# Nanobody substitutions against a cupin type-2 domain-containing protein

The target was a cupin type-2 domain-containing protein from Hyphomicrobiales: MMLRTRRLSIEPGGLVPTHSHADRPAIIYVISGEILEHNSLCSVPIVHKAGEATAEFGDLQHWWENKGTVPVVLISSDLVPVEMMKDPMAKMP

The starting nanobody, numbered sequentially like the target, was: QVQLVESGGGLVQPGGSLRLSCAASRSISGAVYNGWYRQAPGKERESVASHFPSSTVEYADSVKGRFTISRDNAKNTVYLQMNSLKPEDTAVYYCTTLRRHEEGSSWGQGTQVTVSS

Here is the predicted structure of the unmutated complex.
Amino acid sequence: MMLRTRRLSIEPGGLVPTHSHADRPAIIYVISGEILEHNSLCSVPIVHKAGEATAEFGDLQHWWENKGTVPVVLISSDLVPVEMMKDPMAKMP
Amino acid sequence: QVQLVESGGGLVQPGGSLRLSCAASRSISGAVYNGWYRQAPGKERESVASHFPSSTVEYADSVKGRFTISRDNAKNTVYLQMNSLKPEDTAVYYCTTLRRHEEGSSWGQGTQVTVSS
């Protein structure tokens, strides 16, 4: 496992594809902008606003989108399996 | 699952150029990530070039300034232009994609690039 922290920018209209954090627990902290989370347990998107931290873990699958007009800037701090670094999923928040 | 087929590999002398193609069985406008990875003998597979939404691109430090990733949505094809090739670029090159509503990455079977005198 590697402990890493990244500053990521998601442009307007940008998408984070369907994924879970079962093998890659993370904390996502939104610096600026708002990003929407869609998951299979909620019929309504969850809004993540600037200044909010969210724990990501377990088998829940979700995808995220920036439907705003400005970049969403966030910090992703995660424990990532070394073998996952060979896969583009490790490039996601 | 989308099917990806790489082509354009081959044997080339140092300093030469190759253009790799990755043909997709489904529209690439539905992809949220397109990329190229490579695996040299005895090494781990590594990221080479990445194309994110909004035309953001990233490259491995070892290929910056020499390689260019691009897309042609009309042809459902992702390209890797490789210039100023070096022997250390010898590897099997794989294209990969992440799609909006599909779990996991999709991979091609790879195309061999050999840079040798």

All structures and binding effects described here came from computational prediction, not measurement.

1. The first mutant, T96V+L98G, changed CDR3, where T96 rested on target P88 and L98 lay against target P17, P88, M89 and M92. It greatly underperformed the template, the best design so far, in silico. No reliable binding mode emerged, possibly because glycine left that hydrophobic patch uncovered.

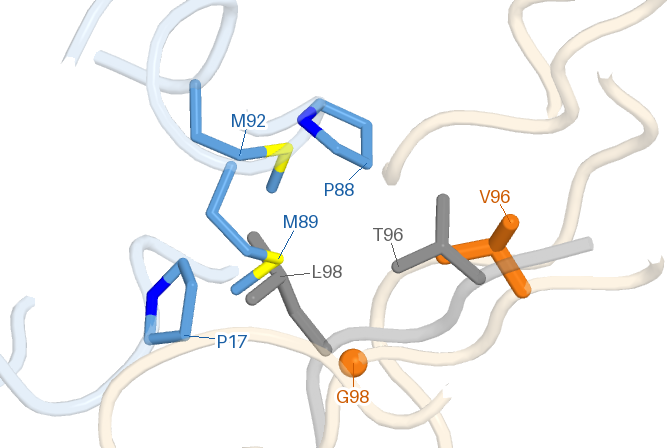
T96V+L98G is shown near target P17, P88, M89 and M92, with old side chains gray, new ones orange and target residues blue. Each close-up shows one of several predicted models, with close polar atoms joined by dashes; a bond that most other predictions lack is treated as absent in the text.

2. In Y33F+S50I+S105G, CDR1's Y33 had contacted target P88 and K91, CDR2's S50 had grazed K91, and CDR3's S105 had hydrogen-bonded to target D87 beside P88. Predicted binding was far weaker, and the placement was uncertain. Every substitution removed a hydroxyl, but none could be blamed individually.

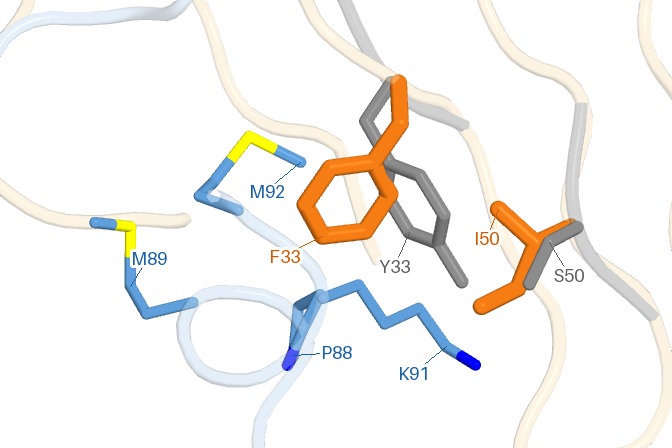
Y33F+S50I is overlaid on the template pose near target P88 and K91.

3. Next came V32L+L98F+E102S. V32 in CDR1 sat on target L15 and P17, L98 covered the hydrophobic patch, and E102 brushed target T18. This was a much poorer predicted binder, with no dependable complex. Enlarging two side chains around P17 may have crowded this template.

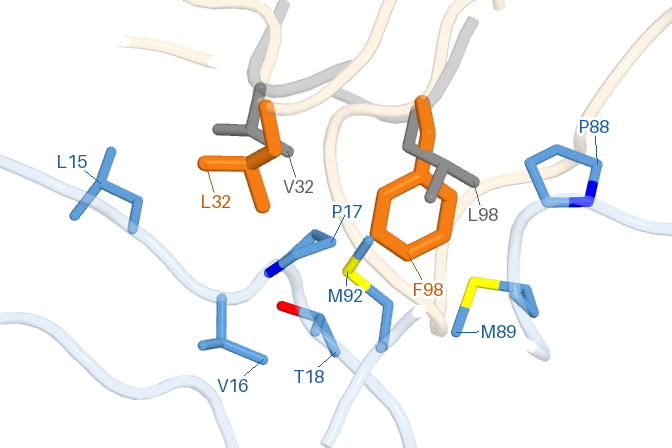
V32L+L98F is overlaid on the template pose around target L15, P17 and P88.

4. S54G+S55L altered CDR2, where S54 touched target E11 and S55 had no lasting partner. The mutant was far less likely to bind, by the model. It found no convincing position, which the sparse original contacts did not explain.

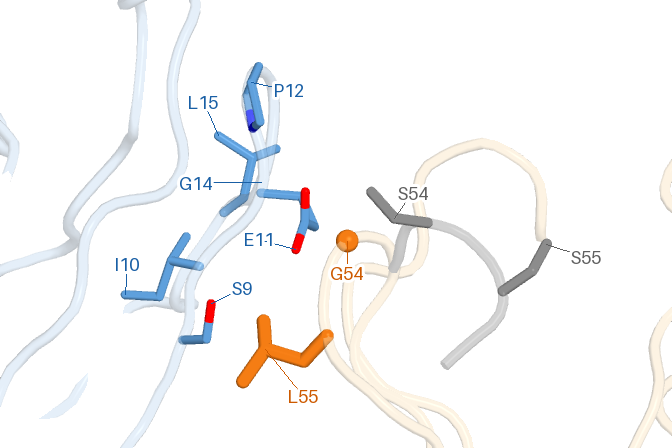
S54G+S55L is shown beside target S9, I10 and E11.

5. R99P+E103N+S105N replaced a CDR3 arginine that skimmed target P17, along with the hydrogen-bond partners of target Q61 and D87, respectively. The combination was predicted to be strongly deleterious. Its docking was unresolved; proline may have constrained the loop while the asparagines disturbed its polar contacts.

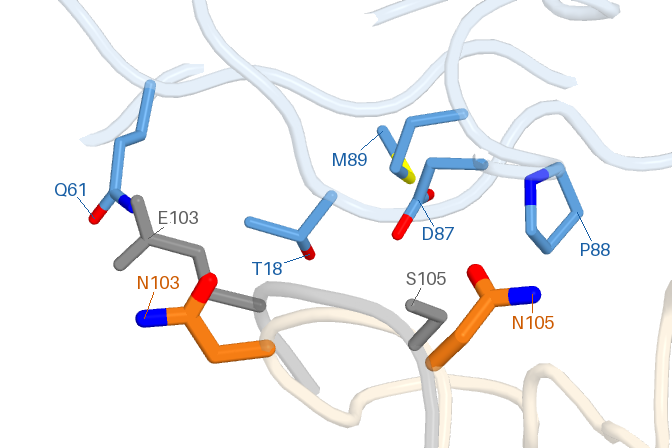
E103N+S105N is overlaid on the template pose near target Q61 and D87.

6. Y33L+R99Y exchanged the ring lying on target P88 and K91 and the arginine near target P17. In silico, it underperformed badly and gave no trustworthy arrangement. Leucine may have been a poor replacement for tyrosine's flat face, although R99Y could also have been responsible.

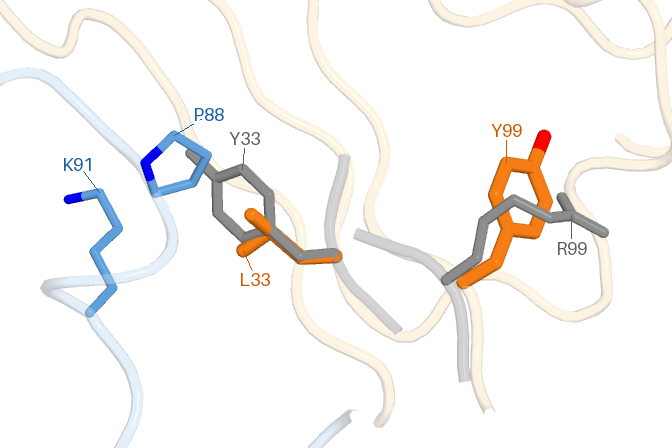
Y33L+R99Y is overlaid on the template pose near target P88 and K91.

7. In P53A+R100N+S105I, CDR2's P53 had lightly touched target G14 and L15. R100 had leaned on L15 and bonded backbone to backbone with target T18, while S105 had bonded to target D87. The mutant was predicted to bind much more weakly. Its pose was unreliable, perhaps partly because asparagine offered less nonpolar surface to L15.

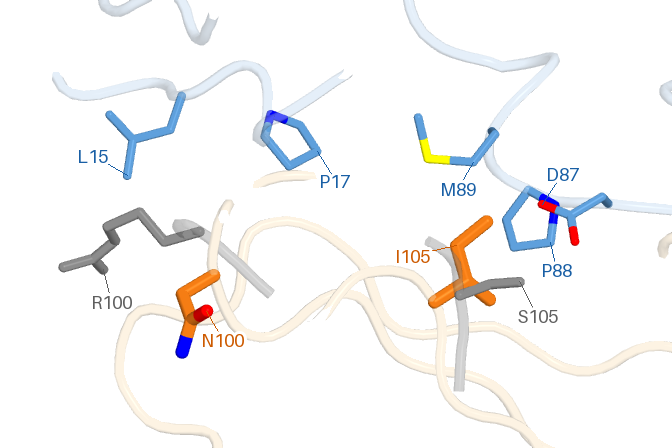
R100N+S105I is overlaid on the template pose near target L15 and D87.

8. V32I+S105K enlarged the valine on target L15 and P17 and put a positive charge at the position facing target D87. A far poorer predicted binder resulted. Although lysine could in principle pair with aspartate, no credible complex formed, and the cause remained unclear.

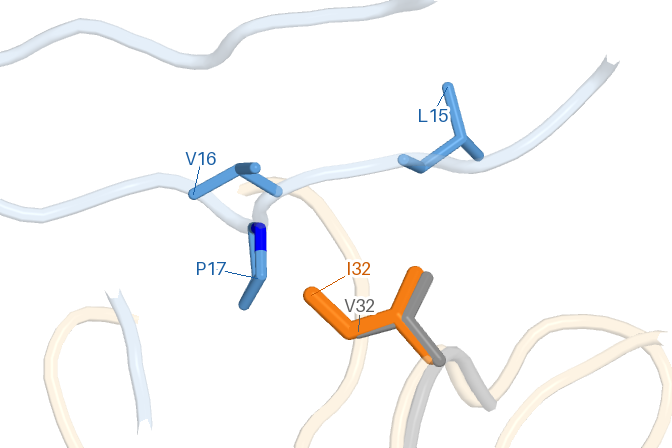
V32I is overlaid on the template pose beside target L15, V16 and P17.

9. V32T+L98V+S105D changed both residues contacting target P17, plus the serine bonded to target D87. The model rated binding far less likely and could not place the nanobody securely. Polar threonine and shorter valine plausibly weakened the hydrophobic contact.

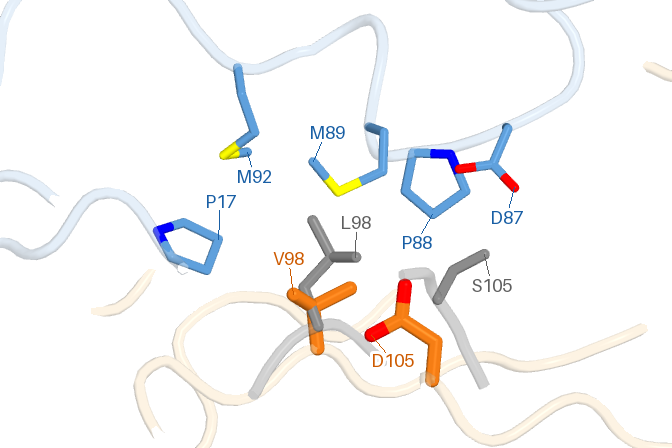
L98V+S105D is overlaid on the template pose near target P17, D87 and P88.

10. L98F+S105E put a ring in place of the leucine on the hydrophobic patch and an acid in place of target D87's serine partner. The pair was predicted to be highly deleterious, leaving no well-defined pose. Either the ring's fit in this template or charge repulsion could have contributed.

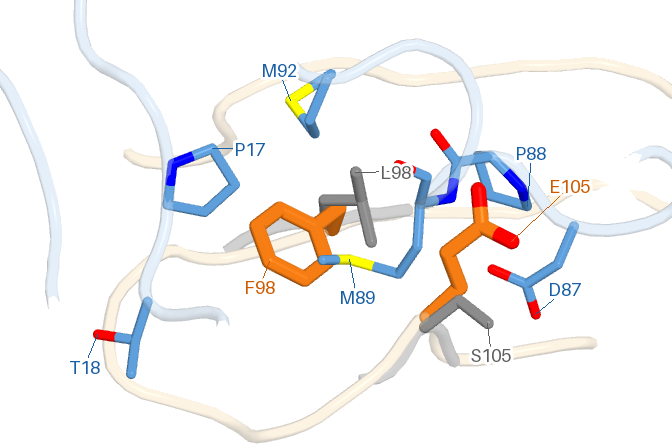
L98F+S105E is overlaid on the template pose near target D87, P88 and M92.

11. R100L+S105E combined that same acid with a replacement for the arginine on target L15 and T18. This was predicted to be about neutral, and the template stayed. L100 kept both contacts and reached target W63. E105 sat near the like-charged target D87, which lost framework W107 but gained a salt bridge from framework R45. Glutamate was therefore tolerable here, casting suspicion on L98F in the previous mutant.

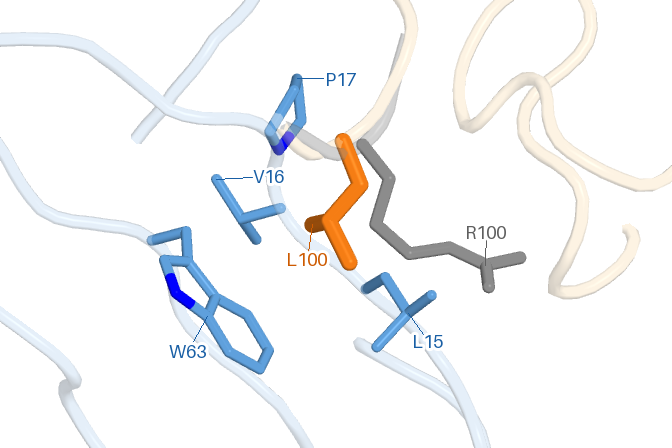
R100L is shown with target L15, P17 and W63.

12. In F52M+S54G+L98M, CDR2's F52 had only grazed target K91 and M92, S54 had touched target E11, and L98 had covered the patch. The mutant outperformed the template in silico and replaced it. M52 settled against target P17 and M92, G54 formed a backbone hydrogen bond with E11, and M98 retained the patch except for M89. Binder E58 gained a salt bridge to K91, while S105 and W107 lost target D87. Flexible methionines and glycine may together have let CDR2 seat more closely.

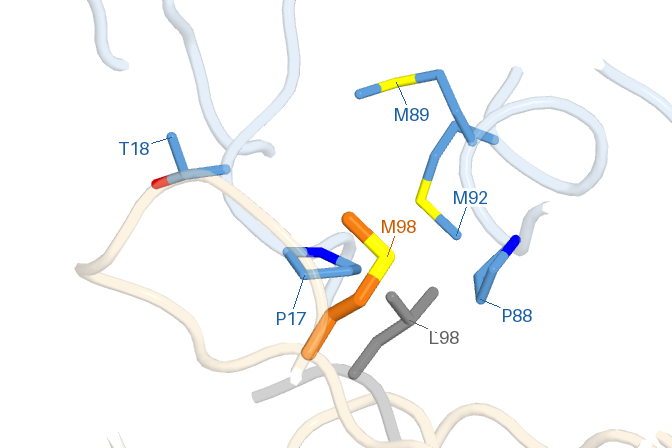
L98M is shown among target P17, P88, M89 and M92.

13. P53K+E58D changed two CDR2 residues: P53, now backbone-bonded to target L15, and E58, paired with target K91. Predicted binding was tighter, so this became the template. Both interactions survived, and K53 also lay along L15. Binder S50 reached K91 and M52 reached target V16, though R99 lost a backbone bond to target T18. A less rigid loop and a shorter acid may have drawn CDR2 inward.

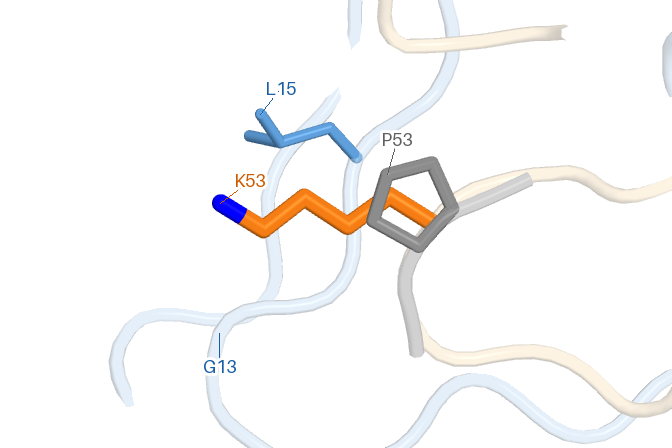
P53K is shown beside target G13 and L15.

14. R100P+E102H replaced the arginine contacting target L15, W63 and T18, and the glutamate at the edge of T18. This mutant was a much poorer predicted binder. P100 kept L15 and the T18 hydrogen bonds but lost W63, while H102 remained peripheral. Binder K53 lost L15 and Y33 lost target M92, suggesting that the disturbance spread beyond CDR3.

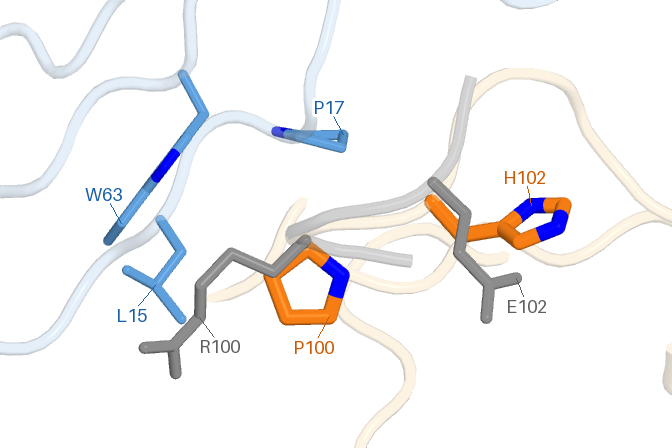
R100P+E102H is shown near target L15, P17 and W63.

15. T96W+M98F introduced rings where T96 met target P88 and M98 met target P17, P88 and M92. The substitutions were predicted to be severely deleterious, with no dependable docking. Tryptophan, much larger than threonine, may have lacked room beside P88.

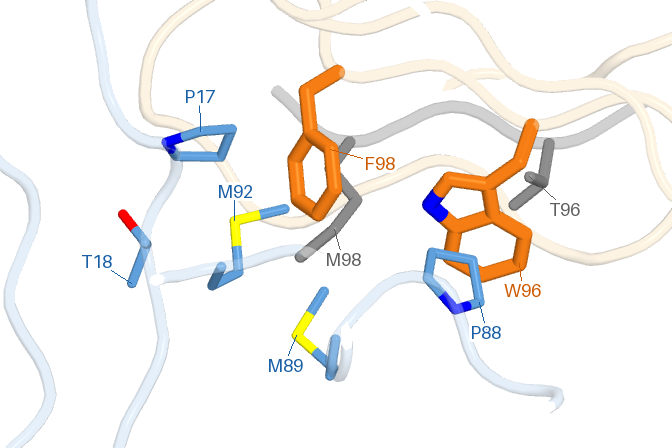
T96W+M98F is shown around target P17, P88 and M92.

16. Y33N+K53R+G54N changed the tyrosine on target P88, K91 and M92 and the residues backbone-bonded to target L15 and E11. By the model, binding became far less likely and the orientation uncertain. Losing the ring, or glycine's conformational freedom, could have accounted for this.

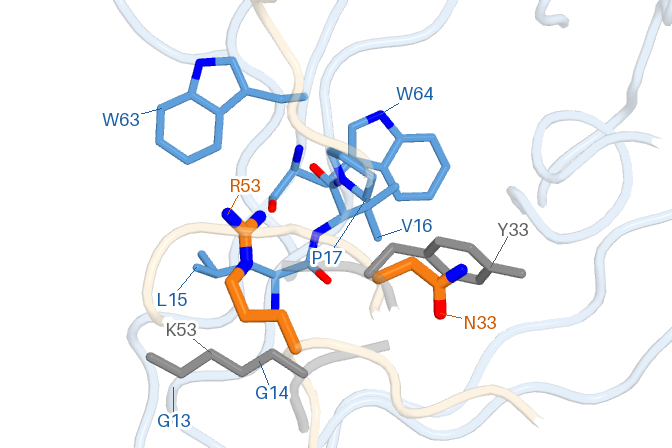
Y33N+K53R is overlaid on the template pose near target L15, P17 and W63.

17. In G54P+R100E+S105G, G54 had bonded to target E11, R100 had engaged target L15, T18 and W63, and S105 had touched target P88. The mutant fell far below the template in silico and adopted a different pose. P54 had no stable partner, while the backbones of E100 and G105 bonded to target K91 and L15, respectively. Proline's rigidity and missing amide hydrogen may have helped dislodge CDR2.

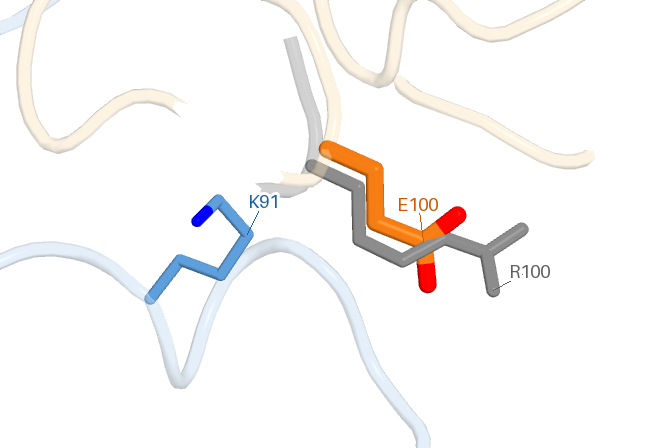
R100E is shown by target K91, with the earlier binder overlaid on the new pose.

18. S55L+M98F replaced a serine now hydrogen-bonded to the backbone of target S9, and the methionine on target P17, P88 and M92. It was a better predicted binder and was kept. L55 met target I10, and F98 preserved methionine's contacts. Binder R45, S47 and H101 gained polar links to target D87, K91 and T18, respectively, while Y33, K53 and T96 lost some packing. Both new residues had appeared in much poorer mutants, so their fit probably depended on their neighbors, including the remodelled CDR2.

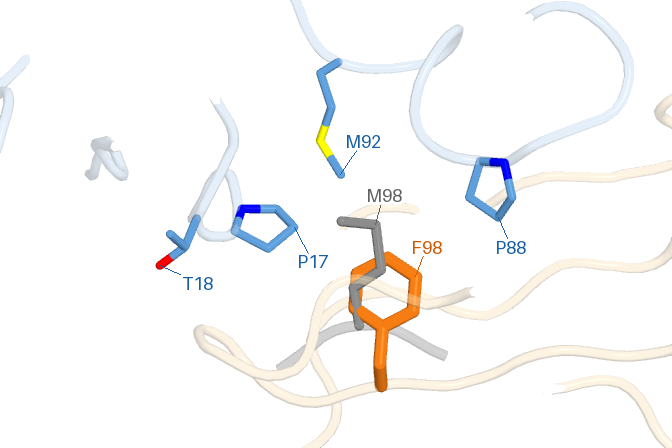
M98F is shown against target P17, P88 and M92.

That mutant was the best overall, with a confidently modelled interface and far better predicted binding than the start. It carried F52M+P53K+S54G+S55L+E58D+L98F: QVQLVESGGGLVQPGGSLRLSCAASRSISGAVYNGWYRQAPGKERESVASHMKGLTVDYADSVKGRFTISRDNAKNTVYLQMNSLKPEDTAVYYCTTFRRHEEGSSWGQGTQVTVSS

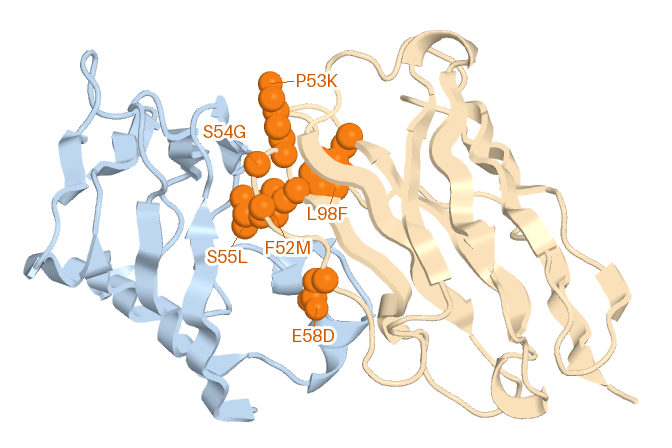
The final complex is shown with the target pale blue, the binder pale orange and the substituted side chains as orange spheres.

Overall, the predictions favored hydrophobic cover for target P17, P88 and M92, supplied by methionine at binder position 52 and methionine or, in the right context, phenylalanine at 98, flanked by V32 and Y33. Along the target's I10 to T18 stretch, they favored leucine at 55 against I10 and backbone hydrogen bonds from G54, K53 and R100 to E11, L15 and T18. A long side chain at 100 suited target W63, as did H101, while E103 bonded to target Q61. Charges were complementary, with an acid at 58 facing target K91 and R45 facing target D87.

The predictions disfavored mutants that replaced V32, Y33 or T96, shrank residue 98, or put proline at 54, 99 or 100. Because substitutions always came in groups, these preferences applied to combinations, and no single residue's contribution was established.